Target, the putative type II restriction enzyme MjaVIP from Methanocaldococcus jannaschii: MLHFGGFIMEINHISKILEKEREEYIRNKVEEYLKQGFSKDDAVNKANQSWRTYIGHRIQDVIYNLLKKFLKDSGLKVTTDKALNNRNLPEELDKVKRLIAINYGEYLFLPDADVIVYKVENNDIKIIAIISVKNSFRERRFETTYWKLKLKESPVTSHIKVFLATPDKDNEISYKCPNGKPKKMRIILEYELDGIYFLKEDFEETEKAKHFGKIVEDIIEISKKL

Starting design, an 82-residue minibinder: SPDLEEAKFIAKIIKDLAEELGLSDEEKLRELVKLIEWLAIMYGAEVEVEIENGKIRITIKVDGVEITIEIEDGKVRITVKE

Backbone model:
Amino acid sequence: MLHFGGFIMEINHISKILEKEREEYIRNKVEEYLKQGFSKDDAVNKANQSWRTYIGHRIQDVIYNLLKKFLKDSGLKVTTDKALNNRNLPEELDKVKRLIAINYGEYLFLPDADVIVYKVENNDIKIIAIISVKNSFRERRFETTYWKLKLKESPVTSHIKVFLATPDKDNEISYKCPNGKPKKMRIILEYELDGIYFLKEDFEETEKAKHFGKIVEDIIEISKKL
Amino acid sequence: SPDLEEAKFIAKIIKDLAEELGLSDEEKLRELVKLIEWLAIMYGAEVEVEIENGKIRITIKVDGVEITIEIEDGKVRITVKE
Repeated sequence: MLHFGGFIMEINHISKILEKEREEYIRNKVEEYLKQGFSKDDAVNKANQSWRTYIGHRIQDVIYNLLKKFLKDSGLKVTTDKALNNRNLPEELDKVKRLIAINYGEYLFLPDADVIVYKVENNDIKIIAIISVKNSFRERRFETTYWKLKLKESPVTSHIKVFLATPDKDNEISYKCPNGKPKKMRIILEYELDGIYFLKEDFEETEKAKHFGKIVEDIIEISKKL
Repeated sequence: SPDLEEAKFIAKIIKDLAEELGLSDEEKLRELVKLIEWLAIMYGAEVEVEIENGKIRITIKVDGVEITIEIEDGKVRITVKE
């Protein structure tokens, strides 16, 4: 059994580092945009947009490395969509790429998956889960649910779990409406996806909505049933 | 508004799939209709489908935004109204 205490400690440590990074990043970017001739308000807006892009890539790398570290002893392997887009793929990754491809008649498309968890048994590869990392839900907010629906349509991909990992710093899906009901986006995402994993404490836990610290245990449990 | 951006995303997916699939095939058309139904459910949208003499009109209404998708003679036209 993995030491879940170690995983939670690592998440907390990284979260503190990222909060410190945010302040320095925003300050430096505002200064950079002011030097380019933008107004103060434009510079701040551009810096916040730049942070959202930067933190999205940063969080993807963190999640990849944490899952790779803590899933290794369970015989589970982890890759990314970036790795699958490299030109000279090792045979194993080429198989992973083909196994997550979606069939549109004469064409095959890869879903936008950030982190992919799979296992190798008897020289066969089984895809366990994909994890989409979202920092903002202002645009393309249901893209992850679309890919879940497409994966469900084929018997070779219908077993793949689709998870969303999010800091949700702007409280777009973690907070309720003023009338006390969950937001529409939260309801749809939670209904359609196999799980939502929050990189923060302030949200209502449900069977499908959990702290990110639970994701390793959940993935291991799912993998034992495949 | 957020609902307008969602409607534009749905319309883009539908348009891209219709162009990719080539709506000359009845099986591909059924696949498109199924996907439209799932997208409507995801957005909590009202969907109305009308079929008249080789013309298909799909109306999607989401909180003050209306998307109309018209398919006629292998052409797809998408209109978005606020």

The site is mostly helical. The target offers nonpolar side chains there, including F7, I14, I17, L18, V62, L66 and F70, alongside polar and charged ones such as H13, K16, K20, E21, E24 and R58. All structures and outcomes here are computed rather than measured, so real binding may differ. Each mutant is made from, and compared with, the best design so far, called the baseline.

What happens with E52T and T59V, in the binder's first and second strands?

Result: The prediction is equally poor, and the starting design remains the baseline. Neither it nor the mutant can be placed reliably on the target. Threonine and valine generally suit strands, but here they yield no defined interface.

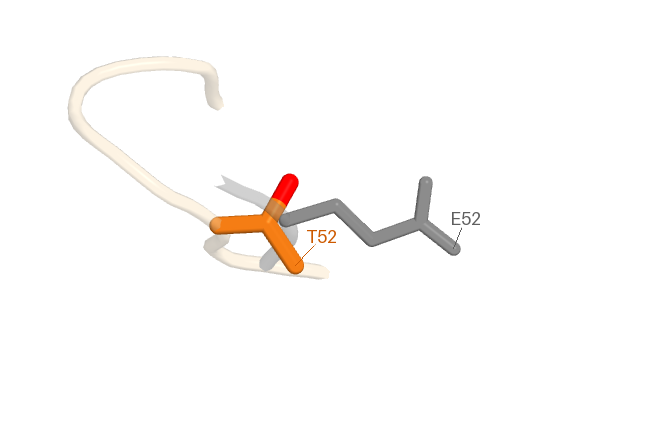
Binder change E52T, with no target residue near enough to draw; close-ups show the old side chain in gray, the new one in orange and target residues in blue. The close-ups each come from a single predicted structure, whose polar contacts are dashed; the text follows the consensus of the predictions, so the two can differ.

How does M42D, in the binder's second helix, fare?

Result: It does just as poorly in the prediction and is dropped. A flexible, nonpolar side chain becomes a short acidic one, but with neither design convincingly docked, there are no contacts to compare.

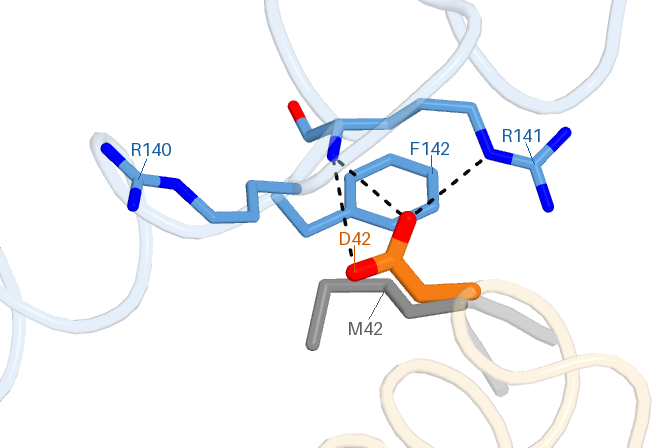
Binder change M42D, with target R140, R141 and F142.

What follows from combining D3E in the first helix, K34Q in the second and D63G in a loop?

Result: The mutant comes out far ahead in the prediction and becomes the baseline. The binder now has a defined position, with its Q34 resting against target H13, while its E3 and G63 make no consistent contact. Glutamine may suit the histidine, or glycine may ease a turn in the loop, but no single change can take the credit.

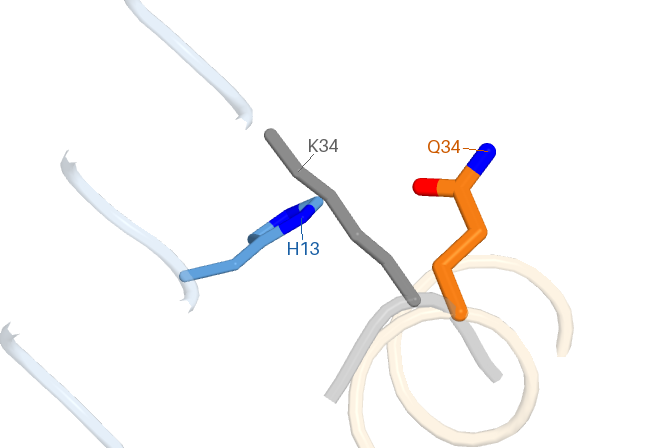
Binder change K34Q, with target H13.

What if the first helix takes F9N and K12R, and the second takes Q34L, L35Y and E37M?

Result: Predicted binding is far weaker, so the baseline stays. Before these changes, binder F9 lies against target E21, E24 and Y25, and binder L35 against target H13, K16 and I17. Binder K12 and Q34 meet target E24 and H13 respectively, and binder E37 only grazes target L2. Afterwards there is no reliable placement. Removing the aromatic ring at 9 or crowding position 35 could be responsible, though the five changes cannot be separated.

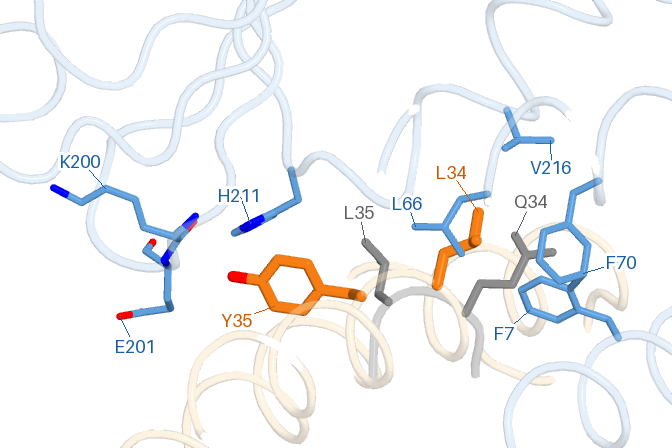
Binder changes L35Y and Q34L, with target residues including F7, L66 and F70.

How do the reversals E3D and Q34K perform together with T59V in the second strand, G64N in a loop and T68Y in the third strand?

Result: This mutant edges ahead in the prediction, and all five changes carry forward. Binder K34 sits against target H13 as glutamine did, and binder E31 gains a hydrogen bond to that histidine, which may explain the small gain. The other four positions have no lasting contact before or after. Evidently the docked arrangement needs neither E3 nor Q34 in this version of the binder.

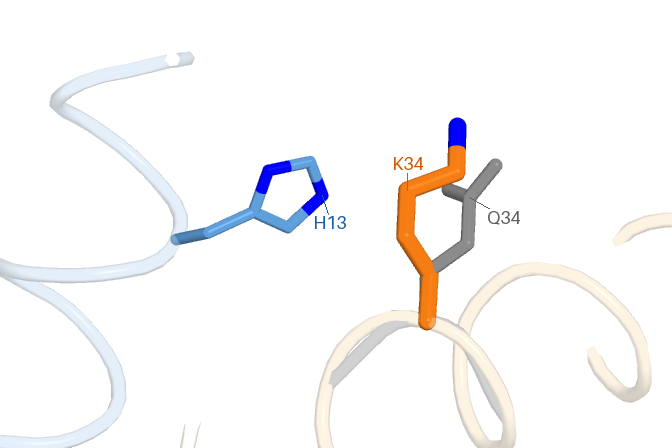
Binder change Q34K, with target H13.

What is the effect of F9D in the first helix with I41T and M42Q in the second?

Result: The mutant falls far behind in the prediction and is discarded. In the baseline, binder I41 touches target L66, K69 and F70. Binder M42 nestles among target I14, I17, L18 and V62, with backbone hydrogen bonds to target R58 and N65. The mutant loses its defined position, plausibly because polar replacements cover this greasy patch poorly. F9D also puts a negative charge where the ring lay against target E21 and E24, so repulsion may contribute.

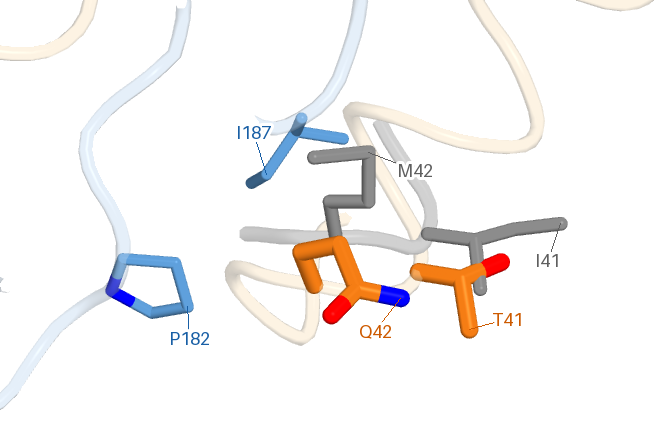
Binder changes M42Q and I41T, with target P182 and I187.

Where do E5K and E6K in the first helix, plus K34Q in the second, leave the design?

Result: It is about level in the prediction, and the baseline is kept. Binder positions 5 and 6 have no regular partner with either charge. At 34, a hydrogen bond to target H13 replaces the lysine's packing. Binder W38 trades target M9 for L2 and gains a hydrogen bond to target E10, while binder F9 loses target Y25. Either lysine or glutamine seems acceptable beside the histidine.

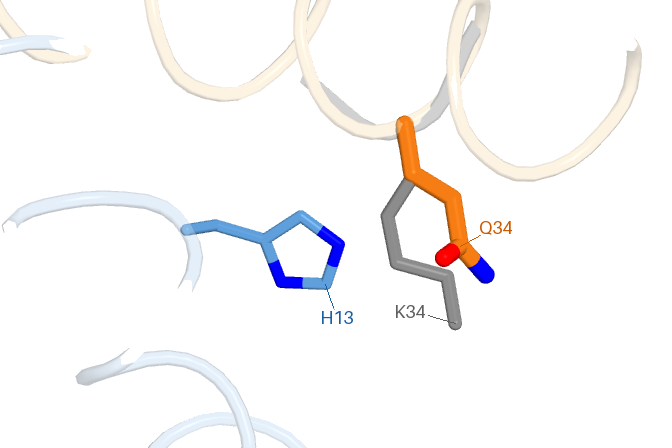
Binder change K34Q, with target H13.

What comes of E31Q, W38Y and I41Y, all in the second helix?

Result: Predicted binding is much weaker, and none is retained. In the baseline, binder W38 spans target F7, M9, H13, I14 and L66, binder I41 adjoins target L66, K69 and F70, and binder E31 hydrogen-bonds to target H13. The mutant cannot be docked with confidence. Tyrosine may be too small and polar to replace tryptophan, yet too bulky to replace isoleucine, although none of these changes is tested alone.

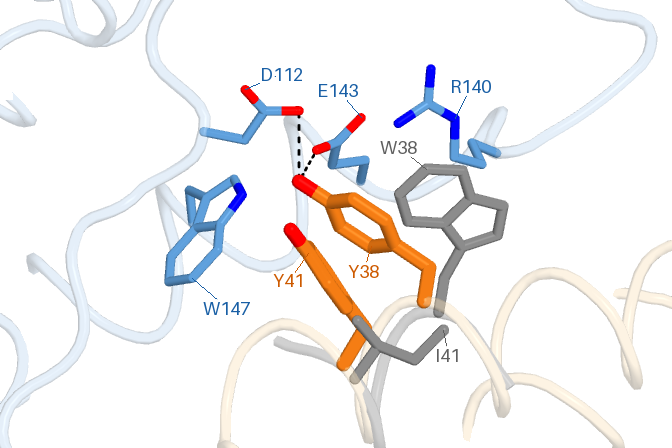
Binder changes W38Y and I41Y, with target D112, R140, E143 and W147.

What do S1D, at the binder's N terminus, and D3E and E6K, in its first helix, do?

Result: Predicted binding is slightly stronger, making this the new baseline. None of the three positions steadily touches the target before or after, so the contacts do not explain the gain.

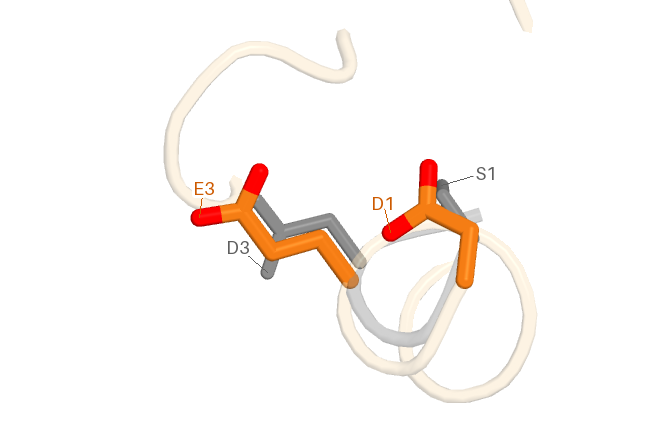
Binder changes S1D and D3E, with no target residue near enough to draw.

How does A7V, in the first helix, compare?

Result: The prediction is essentially unchanged, and alanine stays. Neither side chain engages the target. Elsewhere, binder W38 picks up target F4 and lets go of target I14, exchanging one nonpolar neighbour for another.

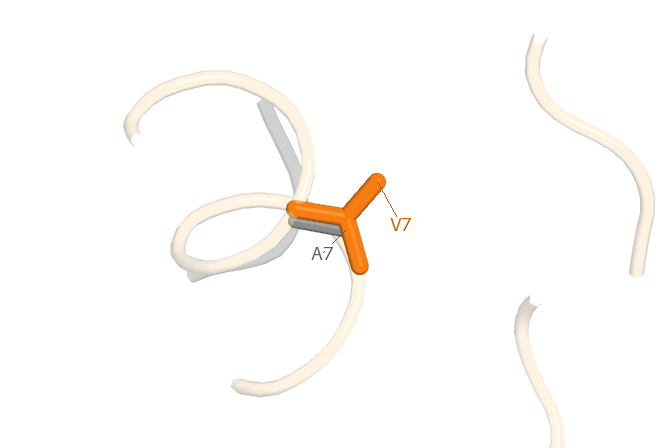
Binder change A7V, with no target residue close enough to show.

What happens when the first helix receives two arginines, E5R and K12R?

Result: Predicted binding is about the same, so the baseline stands. Binder position 5 still lacks a steady contact. Binder K12 forms a salt bridge with target E24, close to the like charge of target R27. Arginine keeps both neighbours but loses the bridge, and binder W38 loses target I14. This suggests that the salt bridge is not essential.

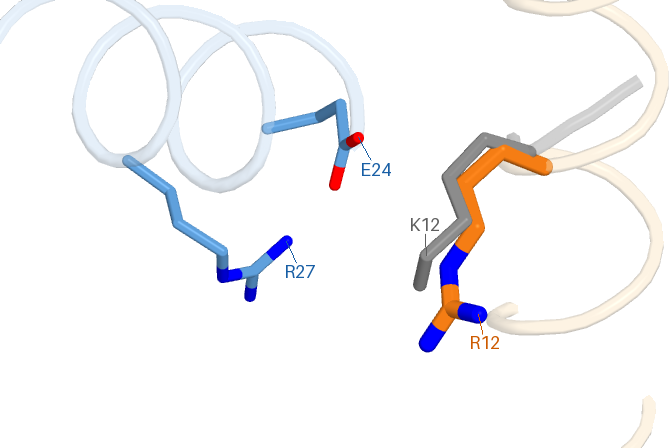
Binder change K12R, with target E24 and R27.

What does L23I, in a binder loop, do?

Result: It roughly ties in the prediction and is not adopted. Neither isomer holds a contact with the target. Binder E31 gains packing against target H13 and binder K34 a salt bridge to target E10, while binder W38 loses target E10 and I14. These shifts may offset one another.

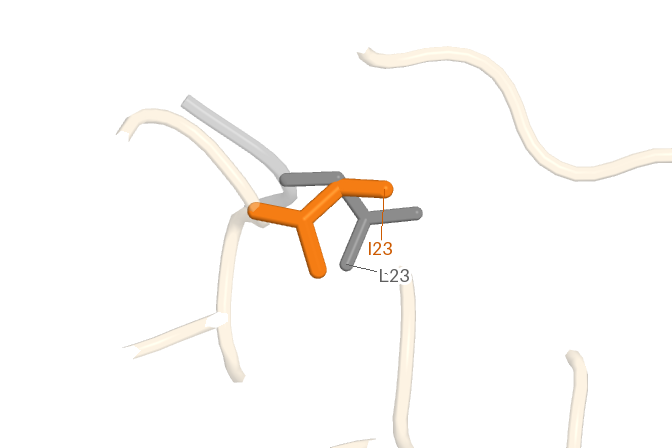
Binder change L23I, with no target residue within drawing range.

How does the binder respond to D1S, E3D and E5K, near its N terminus?

Result: Predicted binding hardly moves, and the baseline remains. Old and new residues alike lack stable contacts. Binder W38 gains packing with target F4 and a hydrogen bond to target E10, but loses target I14. This end of the binder appears tolerant of different charges.

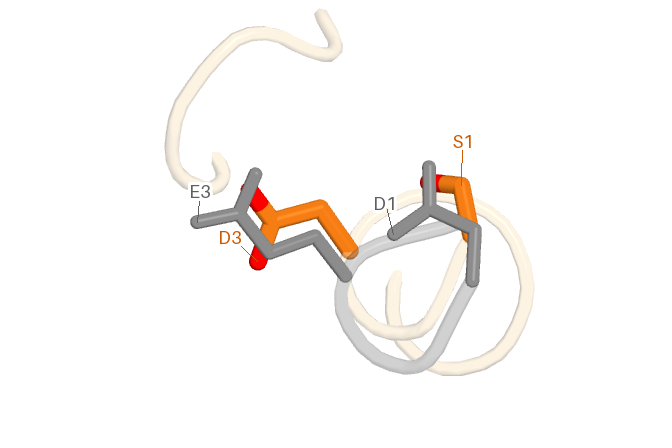
Binder changes D1S and E3D, with no target residue close enough to draw.

What is the outcome of M42W, in the second helix?

Result: It comes out far behind in the prediction, so methionine stays. Tryptophan still touches target I14, I17, L18 and V62, keeps the backbone hydrogen bonds to target R58 and N65, and adds a hydrogen bond to target E21. Binder K34 gains a salt bridge to target E10, while binder E31 settles against target H13 but nears the like charge of that E10. In the first helix, binder K12 loses its salt bridge to target E24, and binder I13 loses target E21 and E24. The large, rigid ring may wedge that helix away from the target, a cost that an added hydrogen bond need not repay.

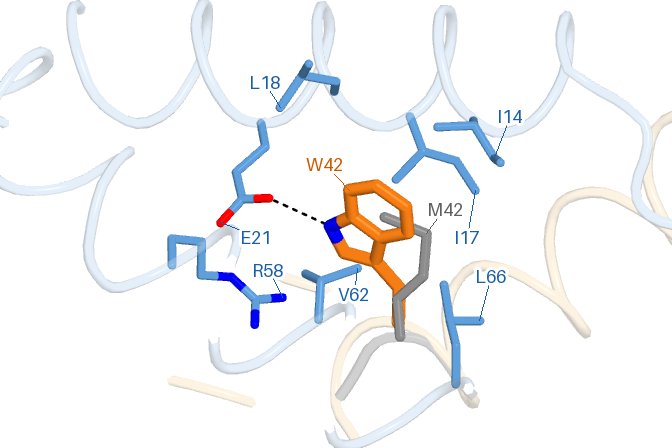
Binder change M42W, with target I14, I17, L18, E21, R58, V62 and L66.

The best design overall is the baseline established by S1D, D3E and E6K: DPELEKAKFIAKIIKDLAEELGLSDEEKLRELVKLIEWLAIMYGAEVEVEIENGKIRIVIKVGNVEIYIEIEDGKVRITVKE

It also carries T59V, D63G, G64N and T68Y, and comes out far ahead of the start in the prediction, with a confidently modelled interface. Every binder residue at that interface is already present in the starting sequence. The changes may therefore act indirectly, perhaps through the fold.

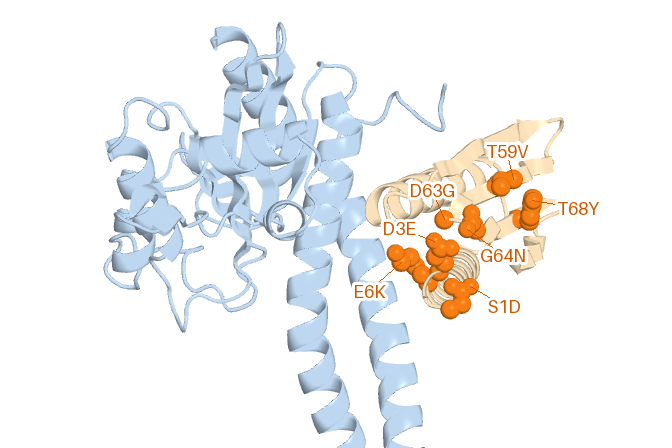
The whole final complex, with the target in pale blue, the binder in pale orange and side chains that differ from the start as orange spheres.

For this target, the predictions favor a binder whose second helix presents a nonpolar face. Binder L35 and L39 meet target I17, binder W38 spreads across target F7, H13, I14, L66 and F70, and binder I41 adjoins target L66 and F70. Among target I14, I17, L18 and V62, the binder's flexible M42 is much preferred to tryptophan. Polar partners line the edge, with binder E31 and either lysine or glutamine at 34 beside target H13, and binder Y43 hydrogen-bonded to target E21.

On the first helix, the favored design sets nonpolar F9, I13 and L17 along the stretch formed by target K16, K20, E21 and E24. It has a positive side chain at 12 near target E24, and its E20 forms salt bridges with target K16 and K20. The predictions disfavor a bulky ring at binder position 42 and, on the evidence of combined changes only, polar replacements at 9, 41 and 42 or tyrosine at 35, 38 and 41.